Q: The target is a bacterial DUF4242 domain-containing protein.

Target sequence: MAKFLIVHQVGKELTLEATKPIAKAVKANHSVDAYWIRSWYVREEGKLYCEWDAKDAESIRRVIDKAAPDFPTEGIYKLDDEFMINSESFR

Starting binder: SQQDIAELDRLRQQLRAARTQGAIRRVLRQAAVLARRVLRENPRARSGEIARGLLRSIREMLRSPRVTKKERPTFKAYLVIVALALQQ

This is the structural model for those sequences.
Amino acid sequence: MAKFLIVHQVGKELTLEATKPIAKAVKANHSVDAYWIRSWYVREEGKLYCEWDAKDAESIRRVIDKAAPDFPTEGIYKLDDEFMINSESFR
Amino acid sequence: SQQDIAELDRLRQQLRAARTQGAIRRVLRQAAVLARRVLRENPRARSGEIARGLLRSIREMLRSPRVTKKERPTFKAYLVIVALALQQ
């Protein structure tokens, strides 16, 4: 399992209520190989950033395609686990 | 309704095939008609609330003669979200 960041261009008019149908569909289609953790919305850019734990990008794409076909995905980026920097490591 | 869900699917297919601003704007106008119908049919449901947001977004895009590359994915996202809300 590796950490992934997914970017969706969803527009500047997204409301919290509008996220619920997508979130429900994604949770209903989770697999042992792909699991959505949390998301951040950057309204100024109209982008939704999603954190996932997954085997690979293809496993994520299978969940998204099943849950929300045609939902725009700008990118799926694998994060380097060894390059995760935490402020608590620096005193 | 199932008719609304089927029409949303047809509009998504048309959007995927659209190559010109005229074709894109035609899909936007048809989506506005559909969004108004979804809102009338579901005035107190999540699907109606999202359809209102979709309609607002379409009206904003139609104020200009050109739909930008950034706006096209936004419109696509709303079409997907409305369809999911109607299914749930």
């Amino acid at each position: 399992m590796a950490k992934f960041l997914i970017v969706h261009q969803v527009g500047k008019e997204l409301t919290l209520e509008a996220t619920k149908p997508i979130a429900k569909a994604v949770k209903a289609n989770h697999s042992v190989d792909a699991y959505w953790i949390r998301s951040w919305y950057v309204r100024e850019e109209g982008k939704l950033y999603c954190e996932w734990d997954a085997k690979d990008a293809e496993s994520i794409r299978r969940v998204i395609d099943k849950a929300a076909p045609d939902f725009p995905t700008e990118g799926i980026y694998k994060l380097d686990d060894e390059f995760m920097i935490n402020s608590e490591s620096f005193r | 309704s199932q008719q609304d869900i089927a029409e949303l699917d047809r509009l998504r297919q048309q959007l995927r095939a659209a190559r010109t601003q005229g074709a894109i704007r035609r899909v936007l106008r048809q989506a506005a008609v559909l969004a108004r119908r979804v809102l009338r049919e579901n005035p107190r449901a999540r699907s109606g609330e999202i359809a209102r947001g979709l309609l607002r977004s379409i009206r904003e895009m139609l104020r200009s003669p050109r739909v930008t590359k950034k706006e096209r994915p936004t419109f696509k996202a709303y079409l997907v979200i409305v369809a999911l809300a109607l299914q749930q």

A: Every structure and outcome here is a computed prediction, with no laboratory measurement behind it.

Q: Suppose the binder has leucine in place of Ala77 and isoleucine in place of Tyr78. What happens to its binding?

A: It is predicted to weaken greatly. In the starting design, our reference, both sit on helix 4: Ala77 nestles against the target's Val10, Phe71 and Pro72, and Tyr78 hydrogen-bonds to the backbone of target Glu13 and Leu14. The variant cannot be placed reliably, and neither mutation can be blamed alone.

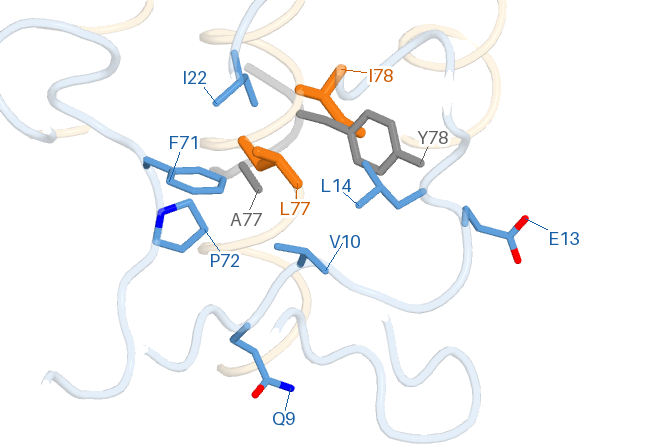
Leucine in place of Ala77 and isoleucine in place of Tyr78, with old side chains gray, new ones orange and target residues, including Val10, Glu13 and Phe71, blue. Only one of the repeated predictions is pictured each time, with dashes for its possible hydrogen bonds; a bond that most other predictions lack is treated as absent in the text.

Q: Does phenylalanine in place of Arg16 disrupt binding?

A: No, predicted binding looks undisturbed. This helix 1 position loses its salt bridge to target Asp70, perhaps tolerably because the binder's Arg12 also pairs with that residue. The reference stays.

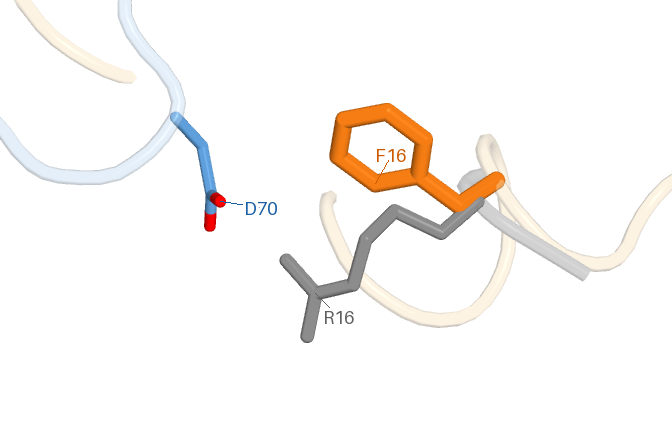
Phenylalanine in place of Arg16, with target Asp70.

Q: With leucine in place of Thr74, is this a poorer binder?

A: Yes, it is predicted to be poorer. Thr74, on helix 4, rests against the target's Val10 and Gly11, whereas leucine only grazes Val10. The binder's Ala77 also loses touch with Val10, and its Tyr78 loses the hydrogen bond to target Leu14, suggesting that the longer side chain unsettles its neighbours.

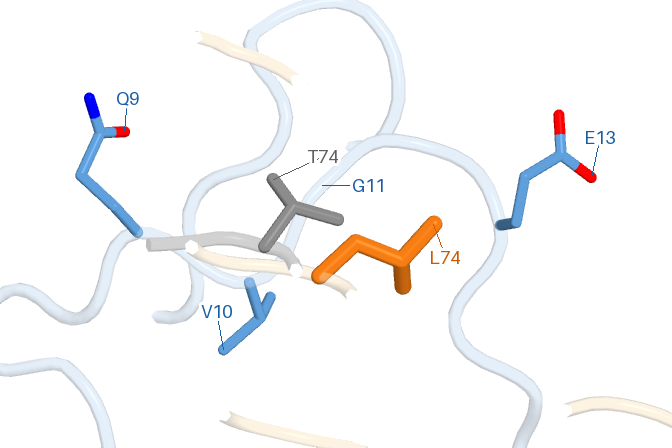
Leucine in place of Thr74, near target Val10 and Gly11.

Q: What happens if the next step puts arginine in place of Glu49?

A: Binding is predicted to improve. Glu49, on helix 3, holds a negative charge near the target's Glu17. Arginine turns that likely repulsion into a salt bridge, and the binder's Thr74 gains a hydrogen bond to the backbone of target Gly11. This becomes the reference.

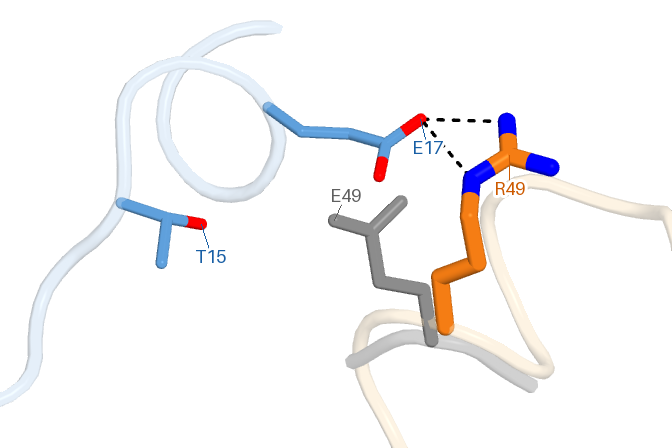
Arginine in place of Glu49, with target Thr15 and Glu17.

Q: Would tryptophan in place of Lys70 disrupt binding?

A: No, modelled binding is about the same. This loop lysine only brushes the target's Gln9, and tryptophan finds no lasting contact, so little is lost or gained. The mutation is not kept.

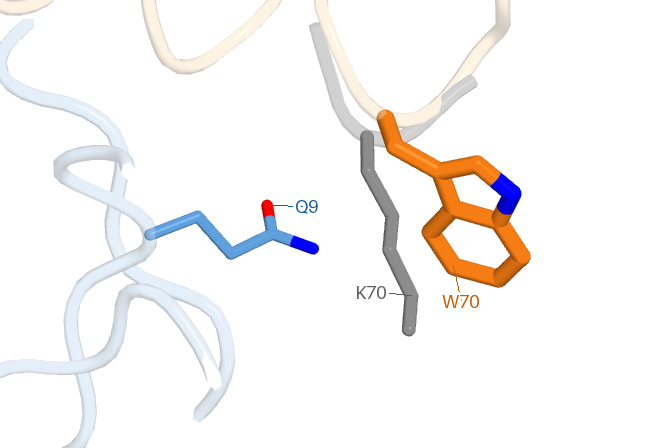
Tryptophan in place of Lys70, with target Gln9.

Q: Suppose asparagine stands in place of Gln88. Does the binder become poorer?

A: Yes, according to the prediction. Gln88, the binder's last residue, lies against target Pro21 and Lys24 and hydrogen-bonds to the Pro21 backbone. Asparagine just skims Lys24, probably because its amide sits on too short a stalk.

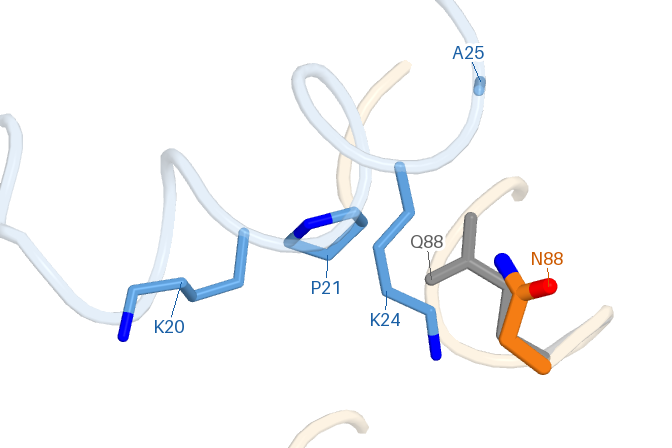
Asparagine in place of Gln88, near target Pro21 and Lys24.

Q: How does binding respond to asparagine in place of Lys69?

A: Little change is expected. Neither side chain makes a lasting contact with the target from this loop position, and the reference keeps its lysine.

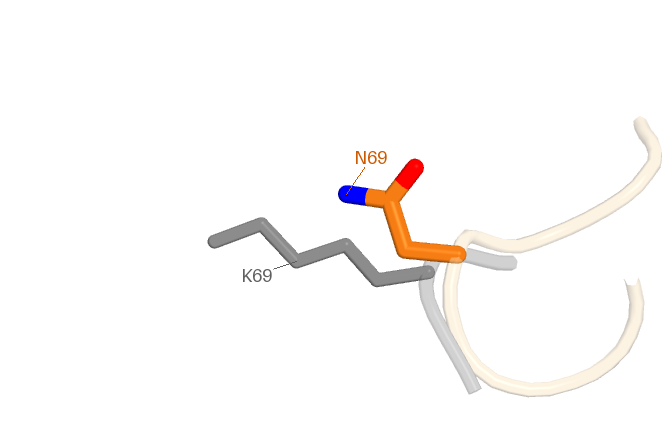
Asparagine in place of Lys69, with no target residue near enough to draw.

Q: Does arginine in place of Glu60 disrupt binding?

A: No, it enhances predicted binding. Glu60, on helix 3, has no stable partner on the target, while the long, positive arginine forms a salt bridge with target Glu13. The reference now carries both Arg49 and Arg60.

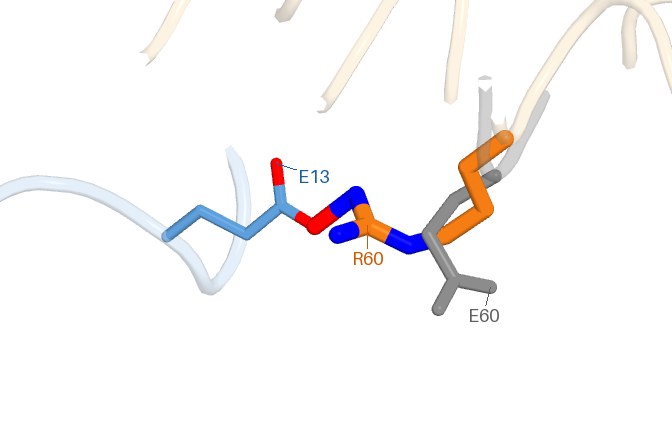
Arginine in place of Glu60, with target Glu13.

Q: Is the binder poorer with leucine in place of Arg46?

A: Yes, far poorer in the prediction. Arg46, on helix 3, stretches along the target's Glu17, Lys20 and Pro21, despite the like charge of target Lys24 nearby. Leucine lacks its reach and charge, which may matter, but the variant's placement is too uncertain to show what changes.

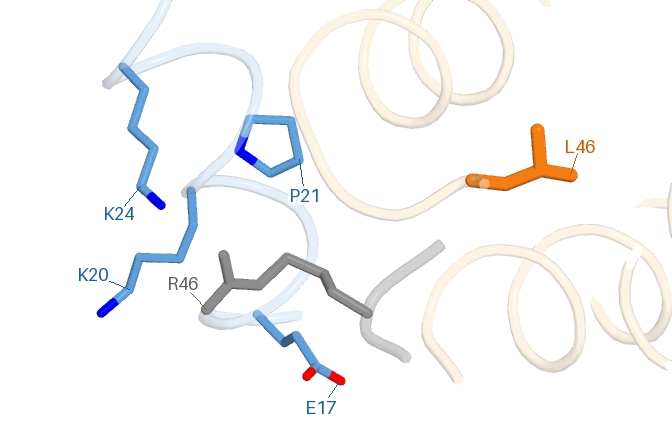
Leucine in place of Arg46, overlaid on the reference's pose, with target Glu17, Lys20, Pro21 and Lys24.

Q: Suppose serine is introduced in place of Ala85. What happens to binding?

A: The prediction shows little change. Both small side chains touch target Pro21 from helix 4, and the binder's Leu84 picks up a contact with target Ala68 to no clear benefit. Alanine stays.

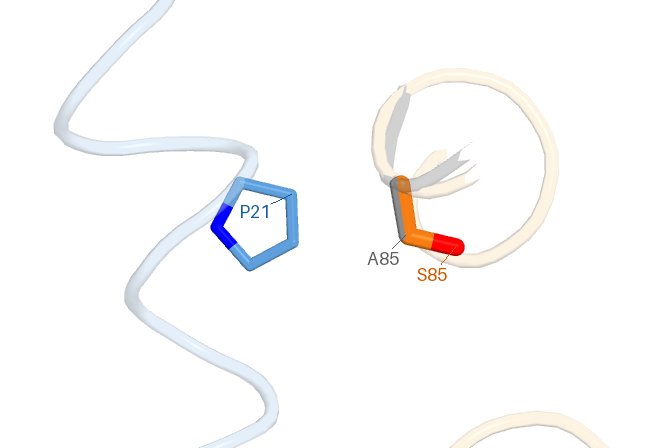
Serine in place of Ala85, beside target Pro21.

Q: Would tyrosine in place of Arg46 disrupt binding?

A: Yes, modelled binding is badly disrupted. Tyrosine still meets target Glu17 and Lys20, even hydrogen-bonding to the latter, but loses Pro21. Together with the leucine result, this suggests that the site prefers a long, flexible, positive side chain.

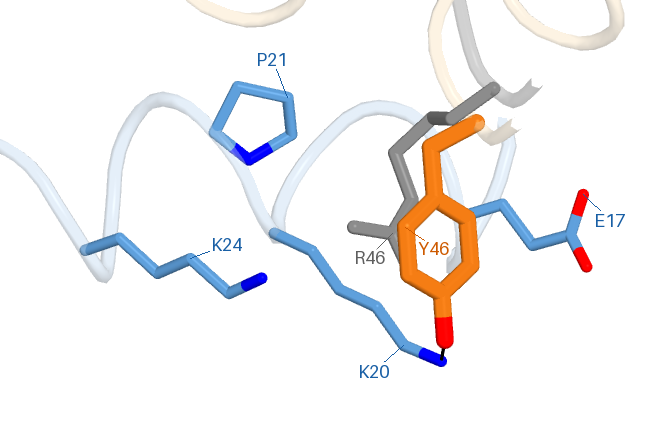
Tyrosine in place of Arg46, near target Glu17, Lys20 and Pro21.

Q: Does a step with tryptophan in place of Gln88 give a poorer binder?

A: Yes, a much poorer one is predicted. Tryptophan still leans on the target's Pro21 and Lys24 but, like asparagine, lacks the backbone hydrogen bond, which therefore seems important. The binder's Arg46 is no longer near the like charge of Lys24, yet any relief fails to compensate.

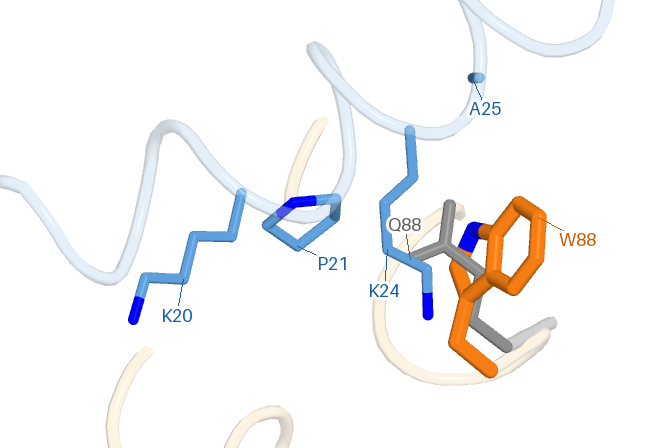
Tryptophan in place of Gln88, near target Pro21 and Lys24.

Q: What does leucine in place of Ala85 do to binding?

A: It is expected to weaken sharply. Leucine keeps the contact with target Pro21, but the binder's Ile50, Lys76 and Ile81 lose theirs with target Pro21, Asp70 and Phe71, respectively. The added bulk plausibly shifts the binder, and a new hydrogen bond from its Arg12 to the backbone of target Pro69 does not make up for it.

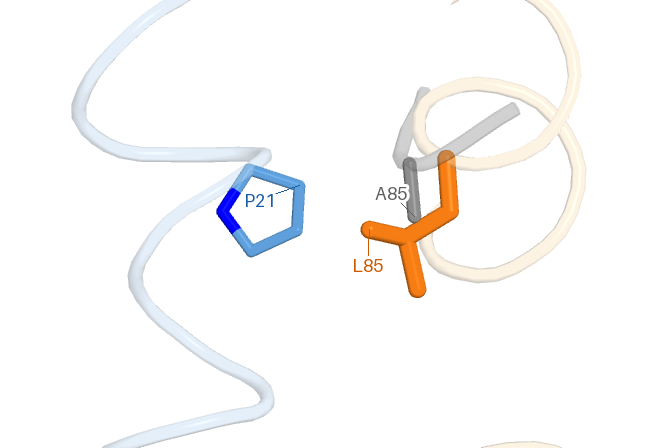
Leucine in place of Ala85, beside target Pro21.

Q: Do arginine in place of Pro73 and glycine in place of Leu84 together disrupt binding?

A: Yes, severely, by prediction. In the reference, Pro73 meets the target's Gln9 and Pro72, while Leu84 covers its Pro21, Ile22 and Ala25. Glycine removes a hydrophobic side chain and may loosen helix 4, but no dependable arrangement emerges, and the two effects cannot be separated.

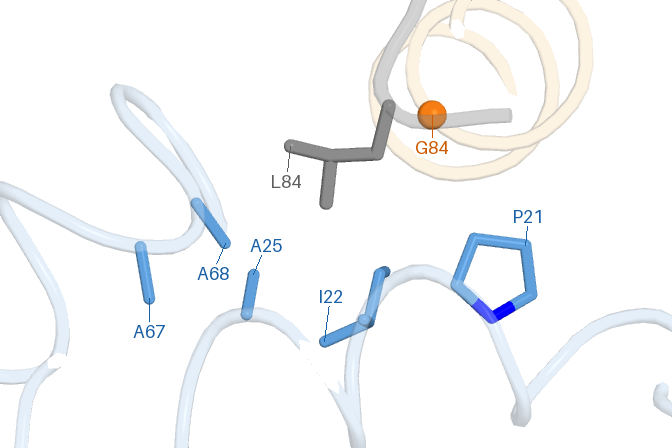
Glycine in place of Leu84, near target Pro21, Ile22 and Ala25.

Q: Suppose asparagine is present in place of Val80. Is the binder poorer?

A: Yes, it is computed to be far poorer. Val80, on helix 4, sits against the target's Ala68, Asp70 and Phe71. A polar amide probably suits this largely nonpolar patch badly, though there is no trustworthy structure of the variant complex to confirm it.

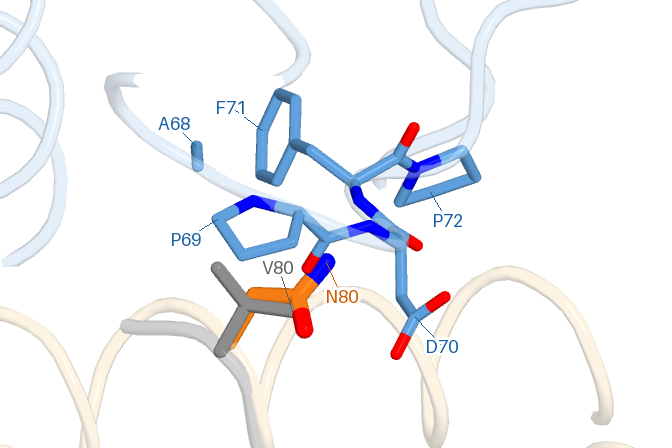
Asparagine in place of Val80, overlaid on the reference's pose, near target Ala68, Asp70 and Phe71.

Q: What happens with methionine in place of Ala85?

A: Predicted binding weakens, though less than with leucine. Methionine touches target Pro21, and the binder's Arg12, Arg16 and Leu84 gain contacts along the target loop from Ala68 to Asp70. However, its Arg46 no longer lies against target Glu17, Lys20 and Pro21. Again, bulk here seems to displace other contacts.

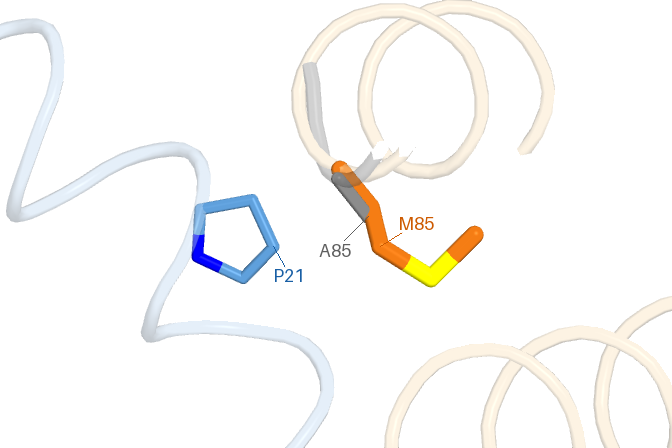
Methionine in place of Ala85, beside target Pro21.

Q: Would valine in place of Thr74, with phenylalanine in place of Lys76, disrupt binding?

A: No, the pair enhances predicted binding and joins the reference. On helix 4, valine stays against target Val10 and Gly11 without threonine's hydrogen bond, and phenylalanine meets target Asp70 as lysine does. The binder's Tyr78 loses its hydrogen bond to target Glu13, and its Val80 loses contact with Asp70. These contacts do not explain the gain, and neither mutation can take the credit alone.

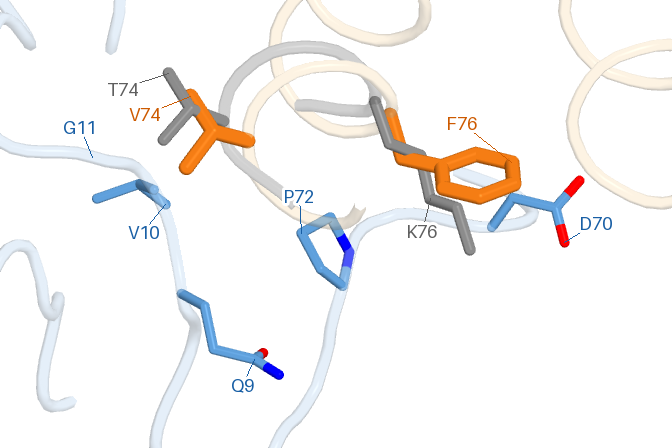
Valine in place of Thr74 and phenylalanine in place of Lys76, near target Val10, Gly11 and Asp70.

Q: Which design is best overall?

A: The one carrying Arg49, Arg60, Val74 and Phe76. It is predicted to bind far better than the start, with a confidently modelled interface.

Its sequence: SQQDIAELDRLRQQLRAARTQGAIRRVLRQAAVLARRVLRENPRARSGRIARGLLRSIRRMLRSPRVTKKERPVFFAYLVIVALALQQ

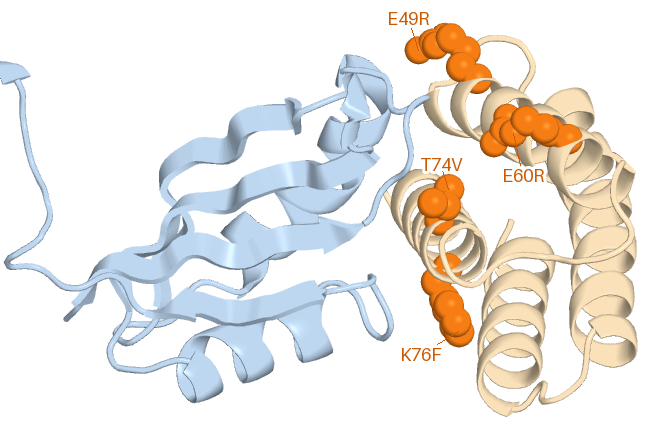
The whole final complex, with the target pale blue, the binder pale orange and side chains that differ from the start as orange spheres.

Q: What does this target want from a binder?

A: The predictions favor a mostly nonpolar face on helix 4. The binder's Pro73, Val74 and Ala77 meet the target around Val10 and Pro72, with Phe76 beside target Asp70. Its Val80, Ile81 and Leu84 cover the patch around target Pro21, Ile22 and Phe71. Position 85 does best small, as alanine or serine, and position 88 as glutamine, which reaches the target's backbone.

Around that face, they favor arginines opposite acidic residues: binder positions 46 and 49 at target Glu17, and 60 at target Glu13. The binder's Arg12 and Arg16 pair with target Asp70, though Arg16 appears dispensable. Its loop positions 69 and 70 seem to matter little.

They disfavor leucine at binder position 74, bulk at 85, a polar amide at 80, and the replacements tried for Arg46 and Gln88. The paired mutations at 77 and 78, and at 73 and 84, are also best avoided.